Review of a minibinder against UPF0102 protein ENL23_02985

A phenylalanine on a loop was the most distinctive residue of the site on the target, UPF0102 protein ENL23_02985 from unclassified Candidatus Bipolaricaulota. The binder was a helical protein of 63 residues. None of the designs was made or assayed, and all structures and binding effects were predicted.

Target sequence: MNRRERIGKEGERAACEYLHKEGYSLIERNWRCPFGEIDIIARDGDTLAFVEVKRRSRSGYGGAEGALTLHKQRRIVAAARMYLSQVESDLPVRFDLVAIEKGRLSLFKSAFELEDRCTPTL

Starting binder: MSKKELKEKNKKGMKEFAKKYAKSEEDYKLAEKLIDYFEKKGLLDSPENLVTFMLIFMLLIEQ

Folding the sequences together gives this model.
């Protein structure tokens, strides 16, 4: 496991502990498919939350490594849809963010939504 | 409809959708990879998963 992966796993572990204190129940960590990944899948009451864990750089909020790009959001949503196709769940879904800055964790519920474009037709 | 026939119908629908909306050869290759993944996960025998495929494919080809 390289240094970047180890740091990522420590941040995810801290986020899980933080979410537990916030009342979430952990379902899965590091769910992957070839098209995207989800850091944490958890329940917040009757809501199924797909949680991204992001570390901020010392150079500030808007650093490229700290920003959650539209591309990244699309891959998270795609991975979530793939997950839902493989499990049966009728719970409302939400996309949350846990930001880590200098060891401090912040939770942003409903951090993004990717609006569907017009329903495609065949 | 047999399970085999349903799988082939869904697979055909996925390919037709990809043909209609792909903007590049890379998009076509993505669709093939996505269809293969659906097949490996046993997701081809449910009509709902054709819609799921469409939504995922459009998300992944959007810039």
């Amino acid at each position: 496991m390289n240094r970047r992966e180890r740091i990522g796993k420590e941040g995810e572990r801290a986020a899980c502990e933080y979410l537990h204190k916030e009342g979430y129940s952990l379902i899965e960590r590091n769910w992957r498919c070839p098209f995207g990944e989800i850091d944490i899948i958890a329940r917040d009451g009757d809501t199924l939350a797909f949680v991204e864990v992001k570390r901020r750089s010392r150079s500030g909020y808007g650093g490229a490594e700290g920003a959650l790009t539209l591309h990244k959001q699309r891959r998270i949503v795609a991975a979530a849809r793939m997950y839902l196709s493989q499990v049966e769940s009728d719970l409302p879904v939400r996309f949350d963010l846990v930001a880590i800055e200098k060891g401090r964790l912040s939770l942003f519920k409903s951090a993004f939504e990717l609006e569907d474009r017009c329903t495609p037709t065949l | 409809m047999s399970k085999k026939e349903l799988k082939e119908k869904n697979k055909k629908g996925m390919k037709e959708f990809a043909k209609k909306y792909a903007k590049s050869e890379e998009d076509y290759k993505l669709a093939e990879k996505l269809i293969d993944y659906f097949e490996k996960k046993g997701l081809l025998d449910s009509p709902e998963n054709l819609v799921t495929f469409m939504l995922i494919f459009m998300l992944l080809i959007e810039q």

That phenylalanine, target F35, lay against binder L30, K33, L34 and Y37 from helix 2 and L60 from helix 3. The binder also met an arginine-rich helical stretch of the target, from R74 to Q86, and the target's tail around P120 and L122. Each design was compared with the template, meaning the best binder so far, which at first was the starting sequence.

Design 1. S46→K in the binder was expected to raise affinity for the target greatly. The serine, in the loop between helices 2 and 3, had no stable contact, whereas the longer, positively charged lysine formed a salt bridge with target E88. Binder E62 also gained a salt bridge with target R74, so the benefit may have been partly indirect. This design became the template.

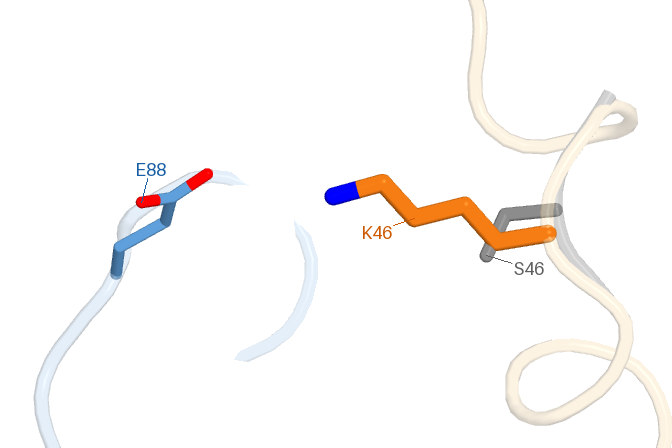
S46→K beside target E88, with the old side chain in gray, the new one in orange and the target in blue. Only one of the repeated predictions is pictured each time, with dashes for its possible hydrogen bonds; the text follows the consensus of the predictions, so the two can differ.

Design 2. Once L55→Q + E62→A + Q63→N was introduced, the binder was predicted to bind more tightly. In helix 3, Q55 kept the leucine's contact with target R81 and added hydrogen bonds to target R81 and D116, charged partners well suited to an amide. A62 rested against target R74, giving up the glutamate's salt bridges to target R74 and R117. At the binder's end, N63 still grazed target R74 but no longer H71. The hydrogen bonds were a plausible source of the gain, although no substitution was isolated. All three were carried into the new template.

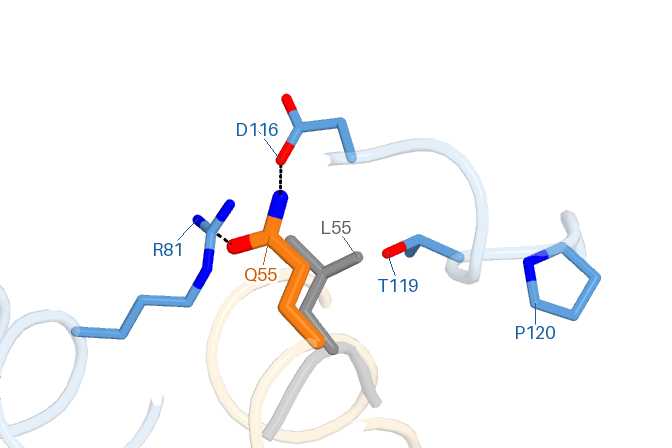
L55→Q with target R81, D116, T119 and P120.

Design 3. The binder was altered by L43→N, and its modelled grip was thereby loosened. This loop leucine had nestled against target S85 and Q86, which the asparagine only skimmed. New contacts from binder T52 to target R81 and binder I56 to target A78 apparently did not make up for the lost nonpolar packing. The template stood.

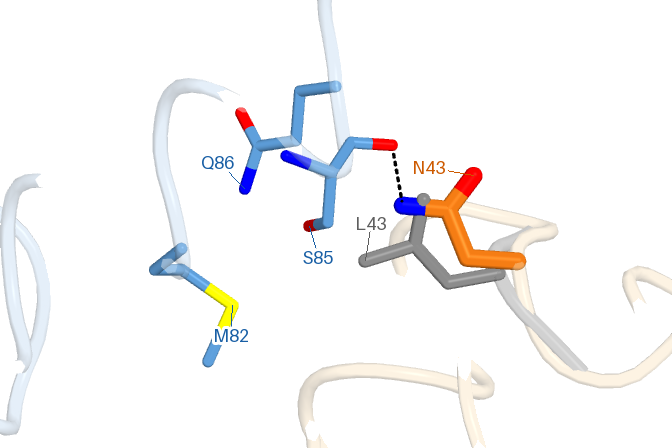
L43→N with target M82, S85 and Q86.

Design 4. The predicted effect of Y21→M + L59→D + N63→D on affinity was detrimental. In helix 1, M21 lost the tyrosine's contact with target P120. In helix 3, D59 traded packing against target R74, V77 and A78 for salt bridges to target R81 and R117, while the terminal D63 paired with target R74. Exposed salt bridges compete with water, and these may have been worth less than the packing that was lost. The design was set aside.

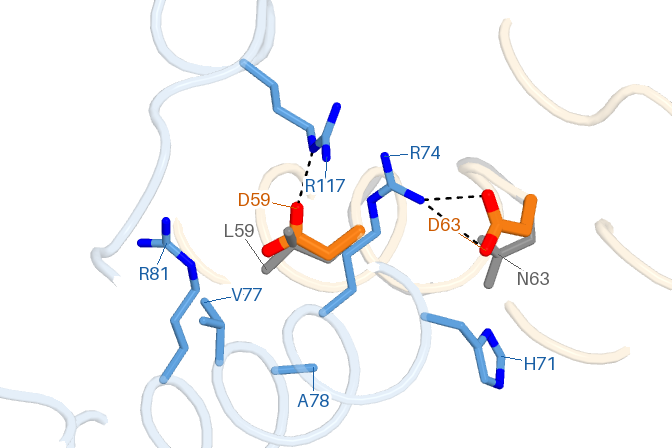
L59→D + N63→D with target R74, V77, A78, R81 and R117.

Design 5. L50→F + L59→H + L60→E rendered the binder far less potent in predicted binding and was dropped. Of these helix 3 leucines, L50 had no lasting target contact, L59 covered target R74, V77 and A78, and L60 met target F35 and A78. The variant could not be placed reliably, so its contacts were unknown. Putting polar side chains on a largely nonpolar patch was one possible cause.

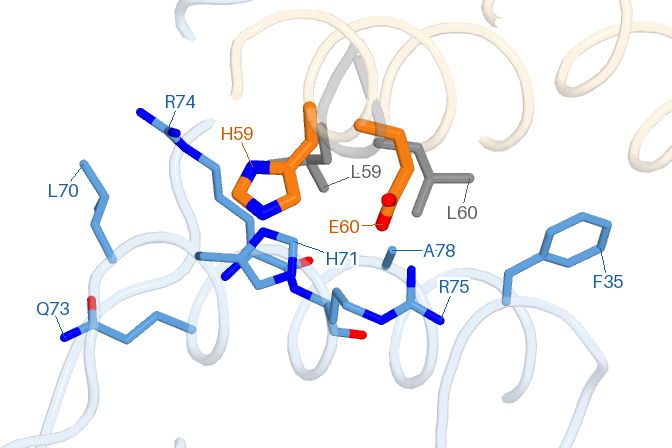
L59→H + L60→E laid onto the earlier design's pose, near target F35, R74, R75 and A78.

Design 6. The complex with the T52→V variant was computed to hold about as tightly as that with the template. Both side chains at this helix 3 position only brushed target R81 and S85. Valine has nearly the shape of threonine, so the hydroxyl seemed to contribute little. T52 was retained.

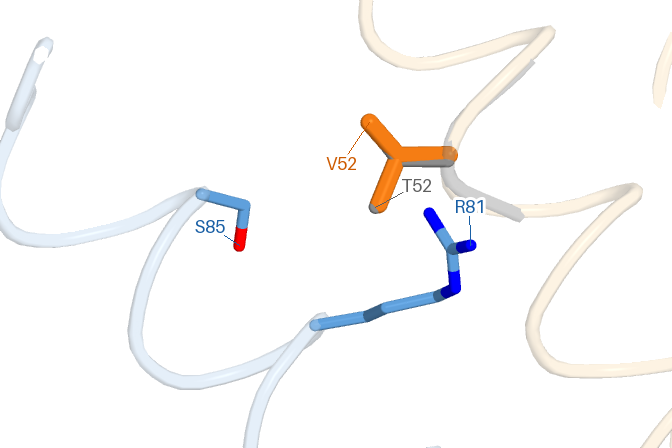
T52→V with target R81 and S85.

Design 7. F17→Y + L34→Y + T52→Y was expected to lower affinity sharply. In the template, F17 of helix 1 lay against target P120 and L122, L34 flanked target F35, and T52 lightly touched target R81 and S85. No dependable binding arrangement emerged for the variant. The added bulk or hydroxyl groups may have fitted poorly, but no single tyrosine could be blamed, and none was kept.

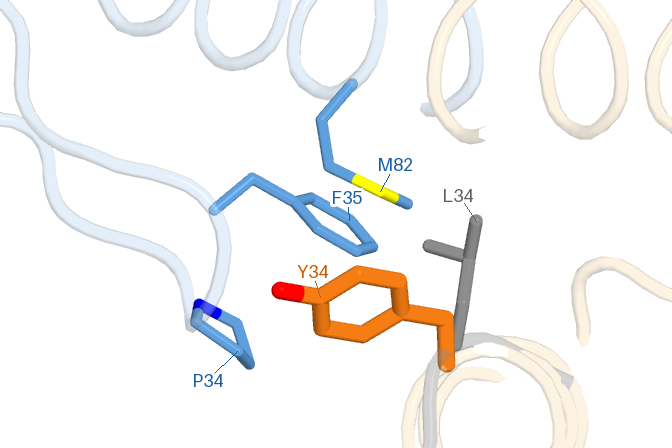
L34→Y with target P34, F35 and M82.

Design 8. With K33→Y + L34→E + K41→Q in helix 2, the binder was predicted to bind more loosely. Y33 kept contact with target F35 and added P34, E34 stayed against target F35, and Q41 retained little of the lysine's contact with target Q86. Binder M54 and I56 gained contacts, but binder L30, L43 and L60 parted from target F35, S85 and A78, respectively. A carboxylate beside the aromatic ring may have unsettled the packing. The template was unchanged.

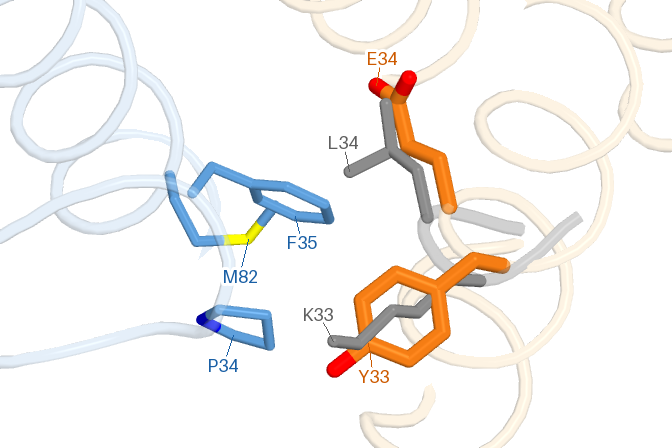
K33→Y + L34→E with target P34, F35 and M82.

Design 9. The binder was altered by Y37→F + L59→F + L60→K, which greatly loosened its predicted grip. Y37 had spanned target C33, P34, F35 and M82, while the leucines together covered target F35, R74, V77 and A78. The variant's placement was too uncertain to show new contacts. The missing hydroxyl, the added ring and the charge at a nonpolar position were all possible causes, and the design was discarded.

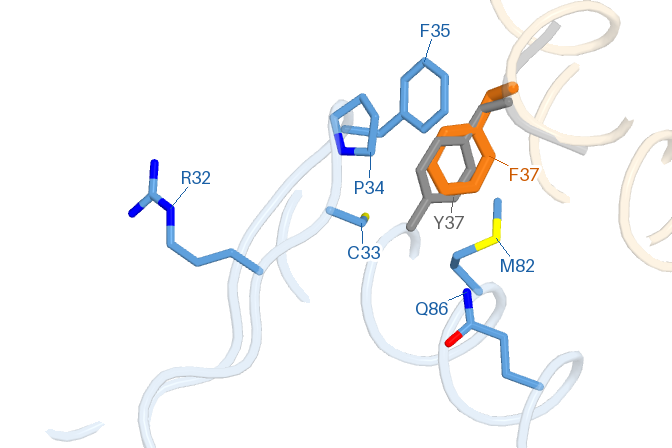
Y37→F with target C33, P34, F35 and M82.

Design 10. Little or no effect on affinity was expected from Y21→H. The tyrosine in helix 1 had leaned on target P120, whereas the histidine made only glancing contact with target T121. That packing therefore looked dispensable, suggesting that its loss alone did not explain design 4. Y21 stayed in the template.

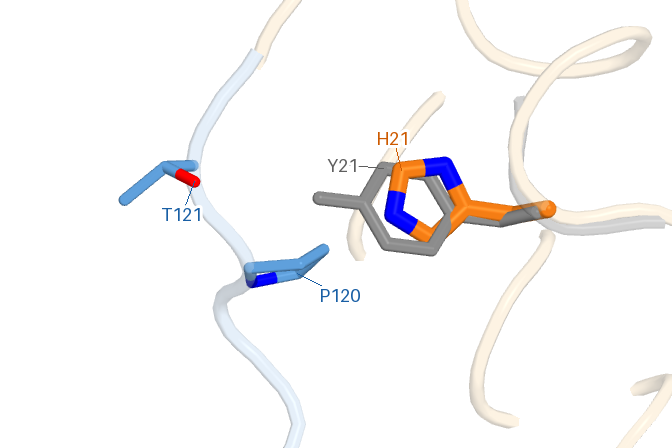
Y21→H with target P120 and T121.

Design 11. F38→Y rendered the binder less potent in modelled binding. Either ring in helix 2 contacted target M82. Binder K41 lost its contact with target Q86, while binder Y37 gained a hydrogen bond to that residue and binder K20 reached target L122. These shifts did not clearly explain the result, though a hydroxyl may have been costly in nonpolar surroundings. F38 was kept.

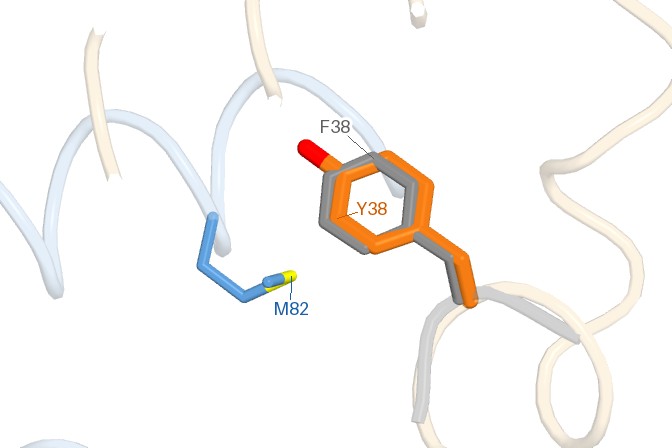
F38→Y with target M82.

Design 12. The complex with the L30→P variant was predicted to hold far less tightly than that with the template. The leucine's contact with target F35 disappeared, and binder L60 lost target A78. Proline lacks the backbone hydrogen that a helix needs for its hydrogen bonds, so distortion of helix 2 may have compounded the loss. It was not carried forward.

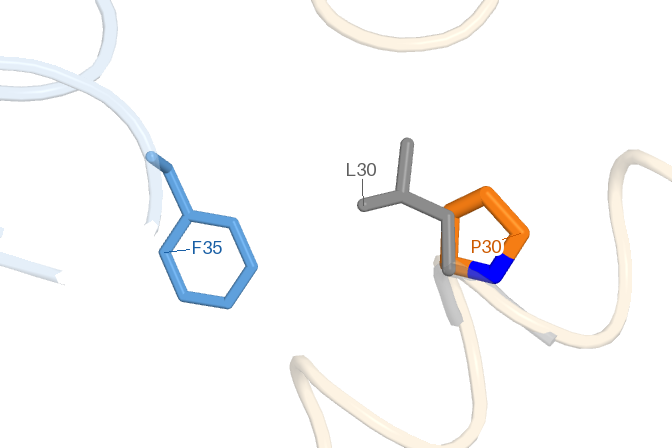
L30→P with target F35.

Design 13. L60→A in the binder was expected to lower affinity greatly. The leucine had bridged target F35 and A78, and the alanine reached neither consistently. This single substitution suggested that nonpolar bulk was needed between the target's loop and helix. It also offered a possible explanation for designs 5 and 9, which had put charges there. L60 remained.

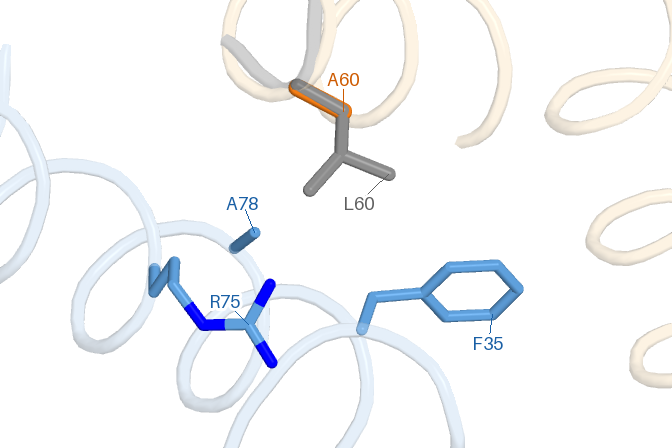
L60→A with target F35, R75 and A78.

Design 14. Once F17→E + L43→A + N63→G was introduced, the binder was computed to bind far more loosely. E17 only skirted target L122, where phenylalanine had covered both it and P120, and A43 fell short of target S85 and Q86. G63, like the asparagine, hardly met target R74. Lost packing in separate parts of the site was the likely cause, though the shares could not be separated. The template stood.

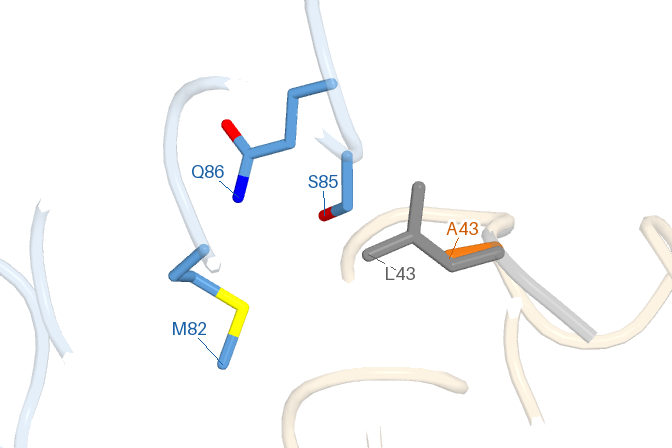
L43→A with target M82, S85 and Q86.

Design 15. The binder was altered by L30→F, and its predicted grip was loosened. F30 still met target F35, but binder K33 and Y37 no longer did, and binder K41 lost target Q86. Binder I56 gained target F35 and A78, and binder L60 gained target R75. The larger ring appeared to displace its neighbours, so an aromatic pair offered no net benefit. L30 was retained.

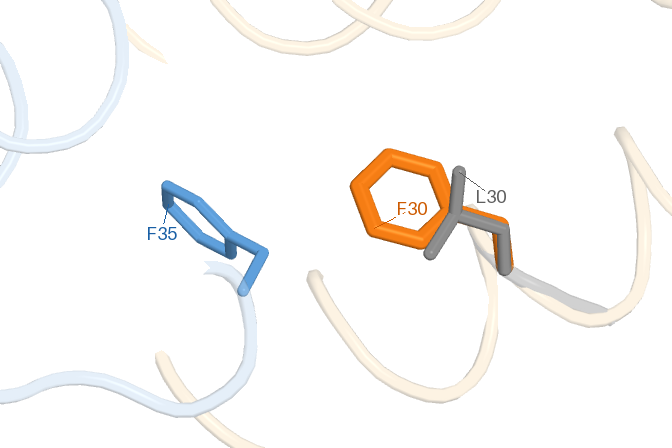
L30→F with target F35.

Design 16. The computed effect of K33→A + Q55→F + A62→S on affinity was detrimental. A33 still touched target F35, and S62 exchanged packing against target R74 for a hydrogen bond from its backbone. F55 lay against target R81 and T119 but lost the hydrogen bonds to target R81 and D116. As in design 2, this hinted at a preference for the amide without isolating it. The design was set aside.

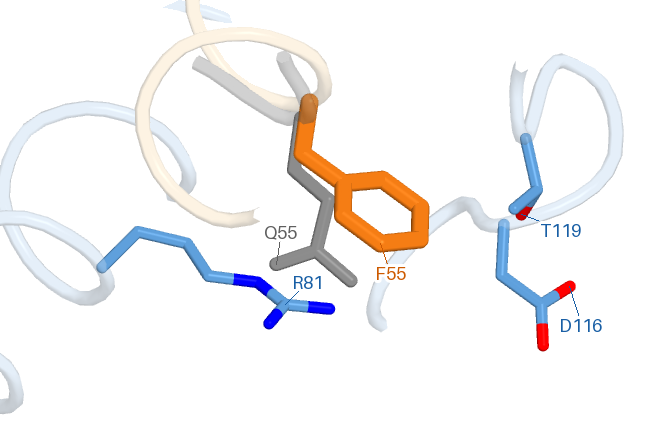
Q55→F with target R81, D116 and T119.

Design 17. Y37→Q + L50→K + L60→M rendered the binder far less potent in predicted binding and was dropped. It removed the ring spanning target C33, P34, F35 and M82, and put a more flexible side chain where leucine had met target F35 and A78. L50 had no regular target partner, but a charge there might have disturbed the binder's fold. With no trustworthy model of the complex, the cause remained open.

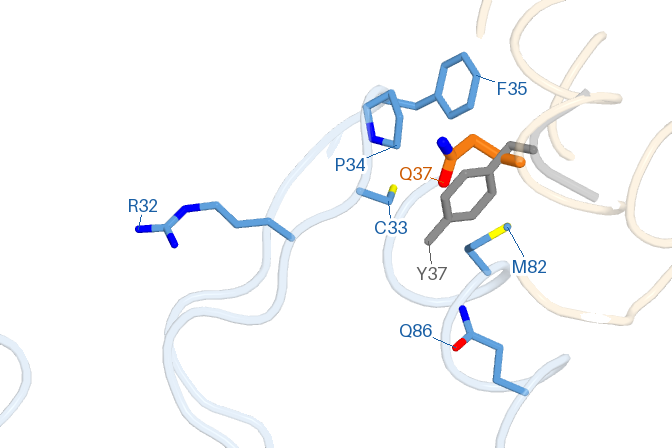
Y37→Q with target C33, P34, F35 and M82.

The best binder overall was design 2, carrying S46→K + L55→Q + E62→A + Q63→N. It was predicted to bind far more tightly than the starting sequence, and its interface was modelled with confidence.

Final binder: MSKKELKEKNKKGMKEFAKKYAKSEEDYKLAEKLIDYFEKKGLLDKPENLVTFMQIFMLLIAN

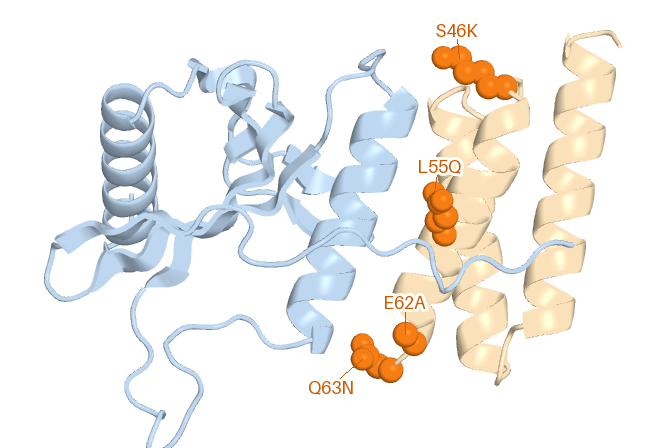
The final complex, with the target in pale blue, the binder in pale orange and the side chains that differ from the start as orange spheres.

The predictions favored a closely fitted, mostly nonpolar surround for target F35, A78 and M82. Single substitutions supported binder L60 over alanine, L30 over proline or phenylalanine, and F38 over tyrosine, along with L43 over asparagine beside target S85 and Q86. Binder F17, L34, Y37 and L59 also supplied aromatic or aliphatic packing, although they were changed only in combinations.

Among polar residues, the predictions favored lysine at binder position 46, although its salt bridge to target E88 was not among the final design's contacts. More tentatively, they favored glutamine at binder position 55, hydrogen bonded to target R81 and D116. Binder positions 21 and 52 tolerated histidine and valine, respectively. The predictions argued against proline within helix 2, against shrinking or crowding the side chains around target F35, and against trading nonpolar packing for charge, even where new salt bridges formed.